# Nanobody mutants against an Actinomycetes core-binding domain protein

The target was a core-binding (CB) domain-containing protein from Actinomycetes.

Target sequence: MSRDDVAAAQGALLRAVLAGADVPPGFDPEVVRVEAAALLGKRRRIVRDIDPETADALGDRFAELFAEYARGNPRRSGSRFREDAAAFAEWAVEHGHLPRARRRWWRKER

Starting nanobody (VHH), numbered sequentially along the chain: DVQLVESGGGVVQPGGSLRLSCVASGYPASELIVGWYRQAPGKEREKVAHIYPTGLLEYADSAKGRFTISRDESKNTVYLQMNSLRPEDTAAYYCRALDLFTLSDYWGQGTLVTVSS

Nothing was measured in a laboratory: every structure and every effect below was a computational prediction.

## 1. Y52F+L98I

The binder's Tyr52, in CDR2, lay against target Val31 and Glu35, and its Leu98, in CDR3, against target Pro24 and Phe27. The predicted verdict on Y52F+L98I was a loss, so the starting design remained the incumbent, the best design so far.

Both new residues kept the old contacts, and Phe52 also reached target Phe27, but the binder shifted. Its Lys47 and Arg96 lost their hydrogen bonds to the backbone of target Gly26 and Pro25, respectively, and Arg96 left Phe27. These losses probably mattered, although this mutant could not show which replacement caused them.

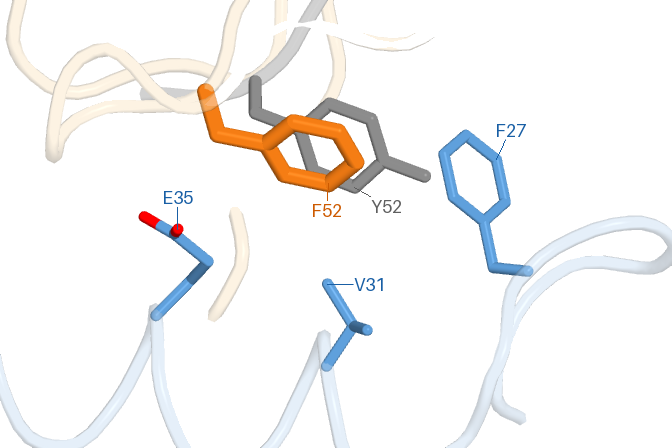
Y52F beside target Phe27, Val31 and Glu35, with the old side chain in gray, the new one in orange and target residues in blue. Dashes in these pictures mark polar contacts in a single prediction; some don't hold up in repeat predictions, and the text doesn't count them.

## 2. Y27Q

The binder's Tyr27, in CDR1, rested on Pro74 in a target loop. In terms of predicted binding, Y27Q was an improvement, and the mutant became the incumbent.

Gln27 only grazed the target from Pro74 to Ser77, but the neighboring binder Gly26 gained a backbone-to-backbone hydrogen bond with Ser77. A slimmer, polar side chain may have let CDR1 settle against this largely polar loop.

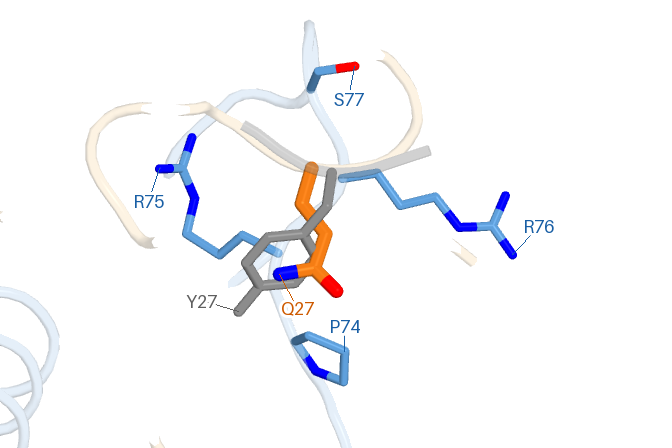
Y27Q with target Pro74, Arg75, Arg76 and Ser77.

## 3. L100N+L103N

In CDR3, Leu100 touched the target helix at Val32, Glu35 and Ala36, while Leu103 touched target Asp22 and Val23. Against the target, L100N+L103N made for a worse predicted binder and was discarded.

Asn100 retained only Ala36, and the binder's Leu98 picked up Val32. Asn103 stayed on Val23 and hydrogen-bonded to the backbone of Asp22. The new bond apparently did not repay the loss of hydrophobic cover on the helix.

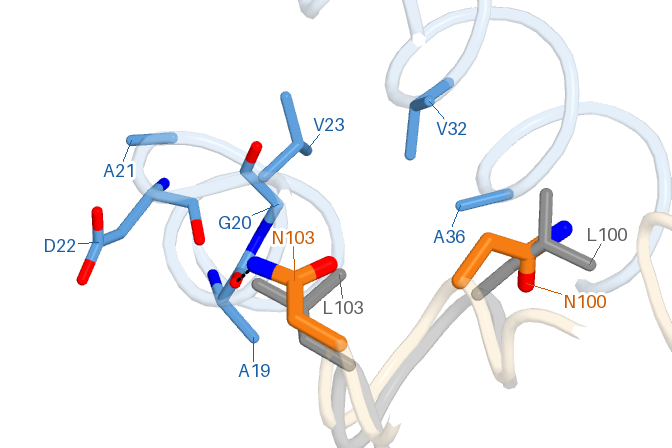
L100N+L103N with target Ala21, Asp22, Val23, Val32 and Ala36.

## 4. E31D

Glu31, in CDR1, leaned on target Leu39 and Arg75 and formed a salt bridge with the arginine. When E31D was evaluated, the mutant was predicted to bind more tightly than the incumbent and took its place.

Asp31 preserved the salt bridge and the Leu39 contact but no longer packed against Arg75. Being one methylene shorter, aspartate may have held the same charge pair with less flexibility to give up on binding.

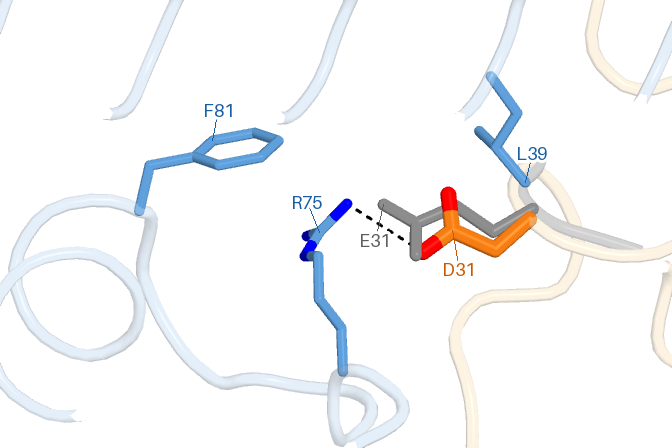
E31D with target Leu39, Arg75 and Phe81.

## 5. Q27L

In the incumbent's model, the binder's Gln27 sat against target Pro74. Q27L was a predicted regression and was not kept.

Leu27 also sat against Pro74, while framework Lys47 lost its packing with target Gly26. The contacts explained little, but glutamine had now outperformed both tyrosine and leucine, suggesting that this position suited a polar side chain.

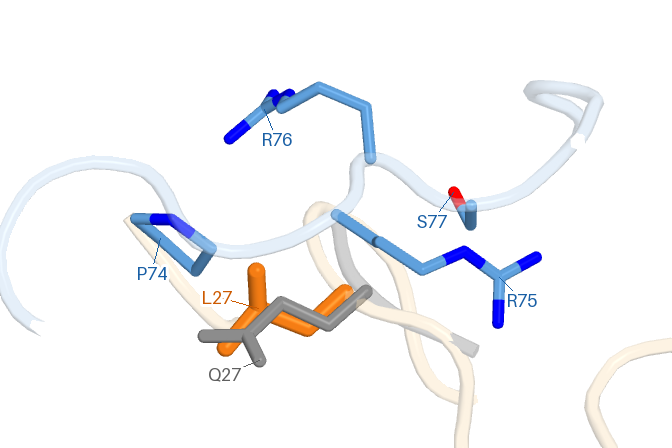
Q27L beside the target loop from Pro74 to Ser77.

## 6. Y52F

This mutant removed only the hydroxyl of Tyr52, the CDR2 residue lying on target Val31 and Glu35. The computed verdict on Y52F was neutral, and the incumbent stood.

Phe52 made the same contacts, so the ring appeared to be sufficient. This pointed to L98I, alone or in combination, as the likelier source of the loss in mutant 1.

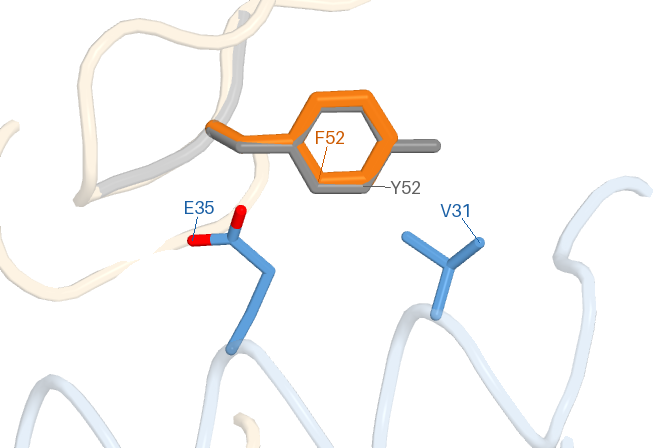
Y52F with target Val31 and Glu35.

## 7. L56D

Leu56, in CDR2, made only glancing contact with target Val31 and Glu35. For predicted binding, L56D was neither a gain nor a loss, and it was not adopted.

Asp56 placed a negative charge near that of Glu35, and the binder's Pro53 lost contact with target Leu39. At the edge of the interface, water may have screened the repulsion.

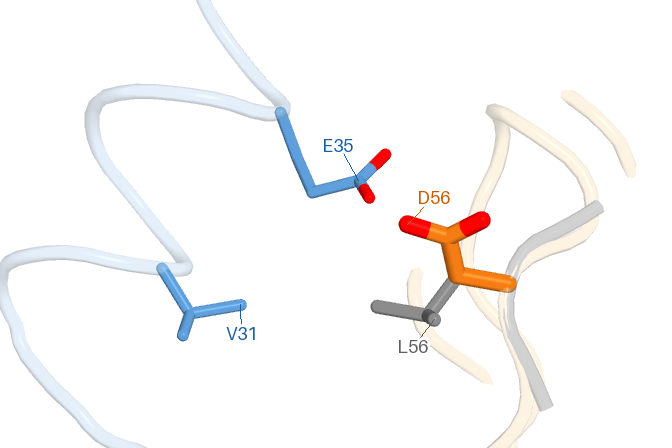
L56D with target Val31 and Glu35.

## 8. G26K+S30T

In CDR1, Gly26 hydrogen-bonded through its backbone to target Ser77, and Ser30 brushed target Leu39. G26K+S30T left the binder essentially unchanged in predicted strength, so the incumbent stayed.

Lys26 kept the backbone-to-backbone bond with Ser77, though it lost a second bond to that residue, and Thr30 remained marginal. A bond between main chains needs no particular side chain, which probably explained the tolerance.

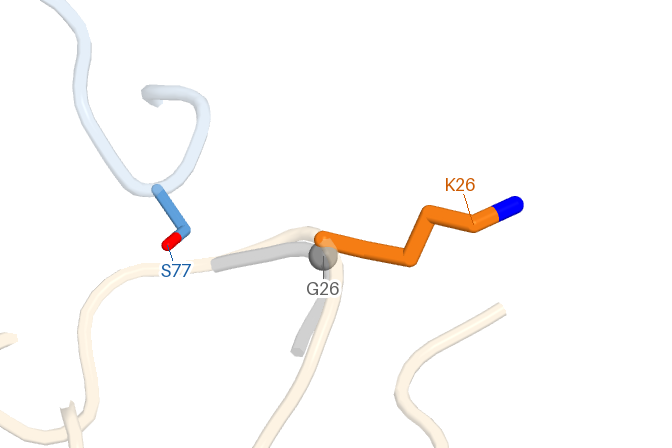
G26K with target Ser77.

## 9. L103I

Leu103, in CDR3, lay on target Val23. With L103I, the binder was predicted to hold the target about as tightly as the incumbent, which was retained.

Ile103 touched target Leu18 and Pro24 instead. One hydrophobic contact seemed to have been traded for others of similar value.

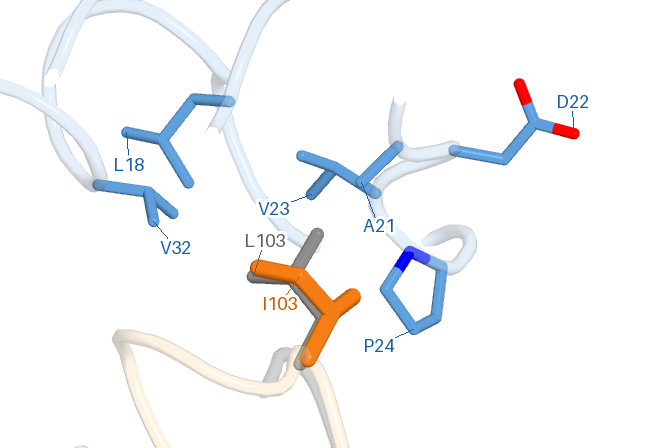
L103I with target Leu18, Val23 and Pro24.

## 10. D31M

The binder's Asp31 contacted target Leu39 and paired with target Arg75. D31M was predicted to be a large regression from the incumbent and was discarded.

Met31 touched both residues but could not form the salt bridge, and the binder's Gly26 lost one hydrogen bond to target Ser77. Both acidic residues tried here had paired with Arg75, so the charge appeared to supply something that hydrophobic packing could not.

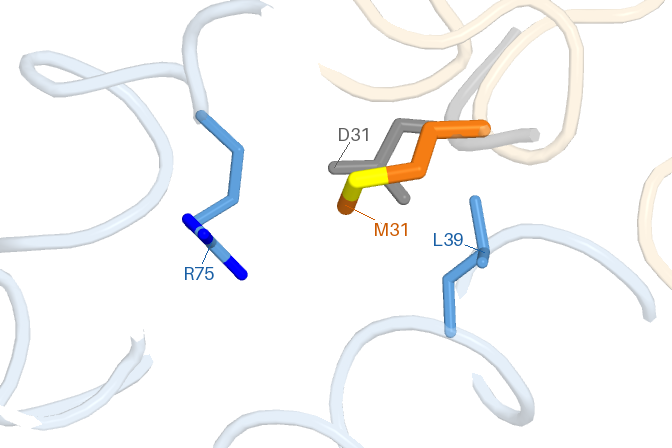
D31M with target Leu39 and Arg75.

## 11. G26S

This replacement put a small polar side chain on the binder's Gly26, whose backbone bonded to target Ser77. The predicted verdict on G26S was neutral, leaving the incumbent in place.

Like lysine, serine kept the bond between the backbones and gave up the second one. The retained bond was probably the more important.

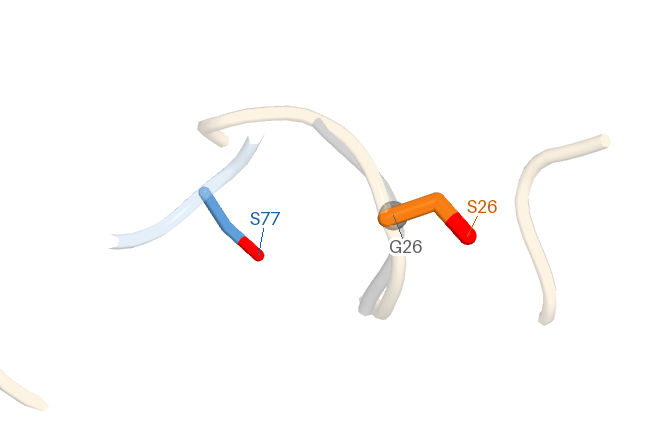
G26S with target Ser77.

## 12. T102G+L103N

In CDR3, Thr102 skimmed target Arg71 and Leu103 rested on target Val23. In modelled binding, T102G+L103N neither gained nor lost ground, and it was not carried forward.

Gly102 had no consistent target contact, Asn103 hydrogen-bonded to the backbone of target Ala21, and the binder's Lys47 lost its packing with target Gly26. Because asparagine was tolerated at 103 here, L100N became the likelier cause of the loss in mutant 3, although it was never tested alone.

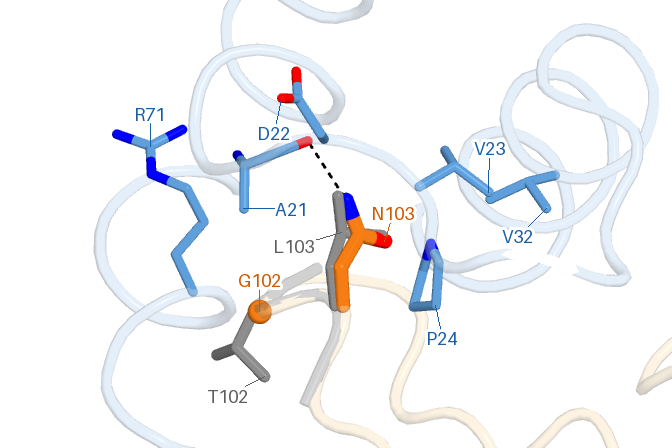
T102G+L103N with target Ala21, Val23 and Arg71.

## 13. I33K

Ile33, in CDR1, was one of several binder residues gathered around target Phe27. I33K made for a far worse predicted binder and was rejected.

Lys33 still reached Phe27, but the binder's His50 lost that ring and its Leu100 lost target Val32. A long, charged side chain probably disrupted the cluster, and partly burying a charge without a partner is generally costly.

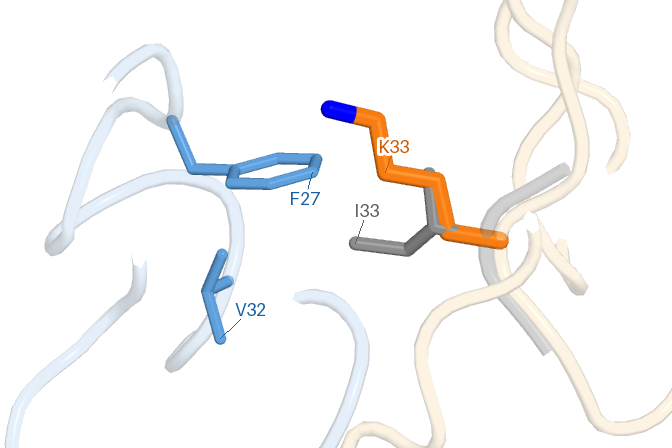
I33K with target Phe27 and Val32.

## 14. D99E+F101M

In CDR3, Asp99 grazed target Pro74. Phe101 contacted target Ala36, Leu39, Leu40 and Arg71, and its backbone hydrogen-bonded to Arg71. On evaluation, D99E+F101M was predicted to bind more tightly than the incumbent, and both replacements were carried forward.

Glu99 remained peripheral. Met101 kept Ala36, Leu40 and Arg71 but lost Leu39 and the hydrogen bond. The binder's Leu100 gained Leu39 and left Val32, while its Pro53 lost Leu39. Flexible methionine may have let CDR3 fit the helix better, but the contacts showed no obvious gain, and neither replacement could be credited alone.

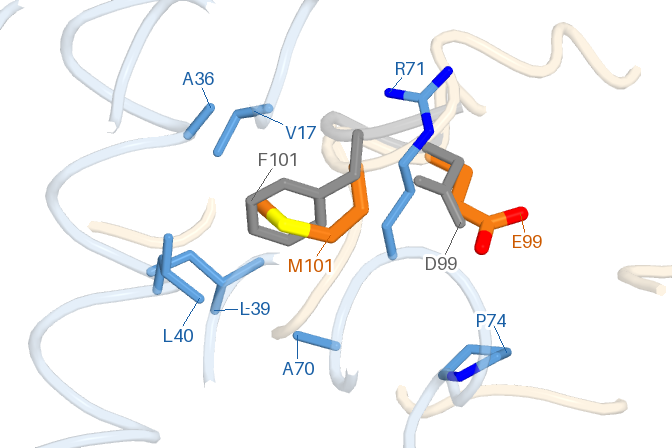
D99E+F101M with target Ala36, Leu39, Leu40, Arg71 and Pro74.

## 15. Y52F

In the new incumbent, the binder's Tyr52 still covered target Val31 and Glu35. Y52F brought no appreciable predicted change, and tyrosine was retained.

Phe52 preserved both contacts, although the binder's Lys47 lost its packing with target Gly26. The hydroxyl again appeared dispensable.

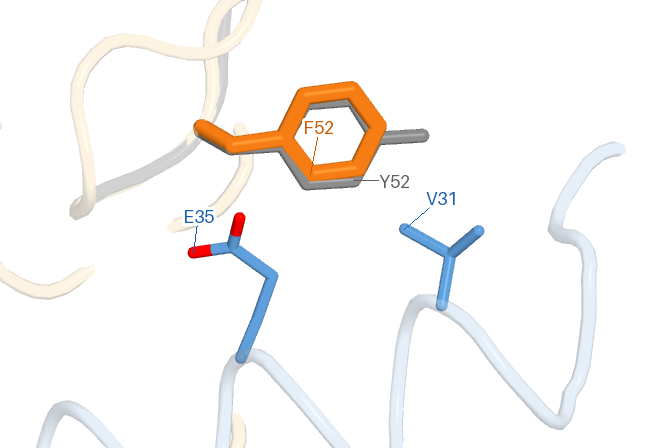
Y52F with target Val31 and Glu35.

## 16. L103W

The binder's Leu103 now contacted target Leu18, Ala21 and Val23. The computed verdict on L103W was neutral, and the incumbent stood.

Trp103 kept those partners and added target Val17, Asp22 and Val32, while the binder's Lys47 again lost its packing with target Gly26. The wider footprint brought no predicted benefit, suggesting that this site accommodated varied side chains without rewarding bulk.

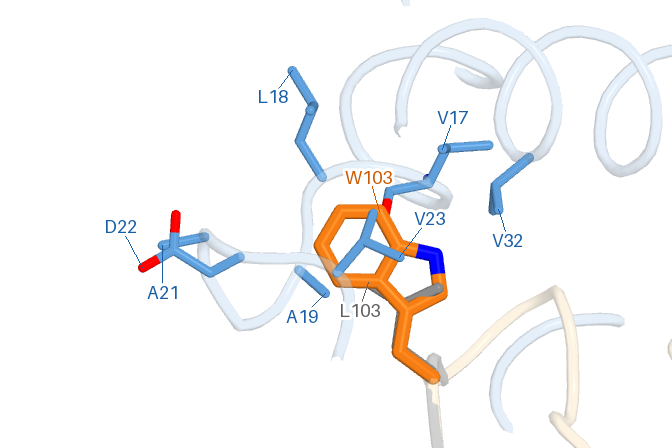
L103W with target Val17, Leu18, Ala21, Asp22, Val23 and Val32.

## 17. L56W

Leu56, in CDR2, lay at the fringe of target Val31 and Glu35. In terms of predicted binding, L56W was level with the incumbent and was not adopted.

Even the large indole ring only brushed Glu35. Together with L56D, this suggested that the position lay too far out to matter much.

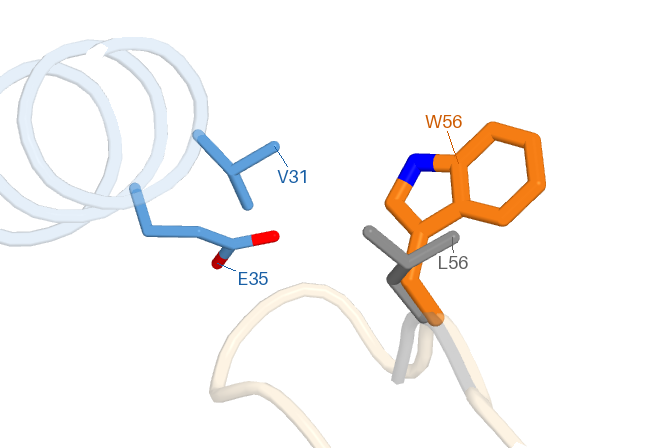
L56W with target Val31 and Glu35.

## 18. G26N

The binder's Gly26 shared a backbone-to-backbone hydrogen bond with target Ser77. G26N made for a binder of about the same predicted strength, and glycine was retained.

Asn26 kept the bond, as lysine and serine had, consistent with a contact that depended on the main chain.

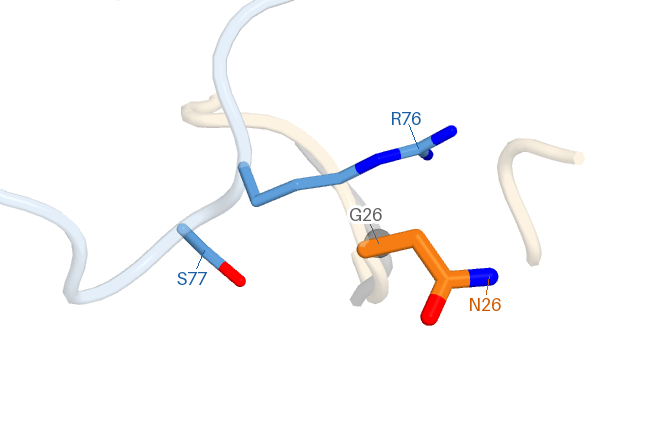
G26N with target Arg76 and Ser77.

## The final design

The best design carried Y27Q+E31D+D99E+F101M. It was predicted to bind far better than the starting nanobody, and its interface was modelled with confidence.

Final sequence: DVQLVESGGGVVQPGGSLRLSCVASGQPASDLIVGWYRQAPGKEREKVAHIYPTGLLEYADSAKGRFTISRDESKNTVYLQMNSLRPEDTAAYYCRALELMTLSDYWGQGTLVTVSS

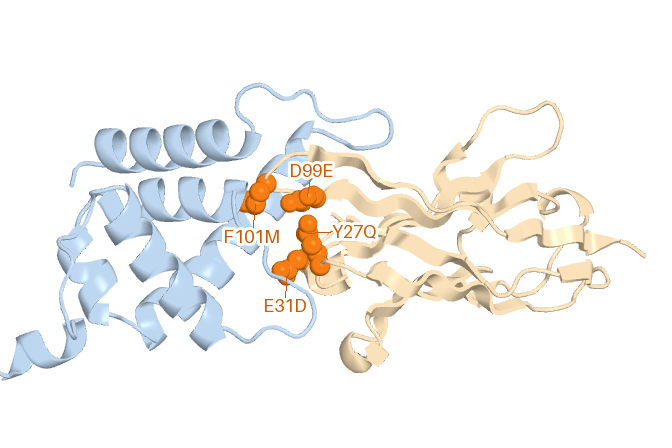
The whole final complex, with the target in pale blue, the binder in pale orange and the side chains that differ from the start as orange spheres.

## What the predictions favored for this target

At the target loop from Pro74 to Ser77, the predictions favored a polar CDR1. The binder needed an acidic residue at 31 to pair with Arg75, preferably aspartate. Glutamine at 27 outperformed tyrosine and leucine, while position 26 bonded to Ser77 through its backbone and accepted every side chain tried.

Around target Phe27, they favored keeping the binder's hydrophobic Ile33 and, less certainly, Leu98, alongside His50. Binder Lys47 and Arg96 hydrogen-bonded to the adjacent target backbone, and binder Thr54 to target Glu35, though none of these was varied.

Along the target helix from Val31 to Leu40, the favored binder had an aromatic ring at 52, leucine at 100 and methionine at 101, the last tested only together with Glu99. Binder positions 56 and 103 tolerated varied side chains, but tryptophan earned nothing at either.

The predictions argued most strongly against removing the negative charge at binder position 31 or placing lysine at 33. They also disfavored the hydrophobic residues tried at 27 and, on the evidence of paired replacements, isoleucine at 98 and asparagine at 100.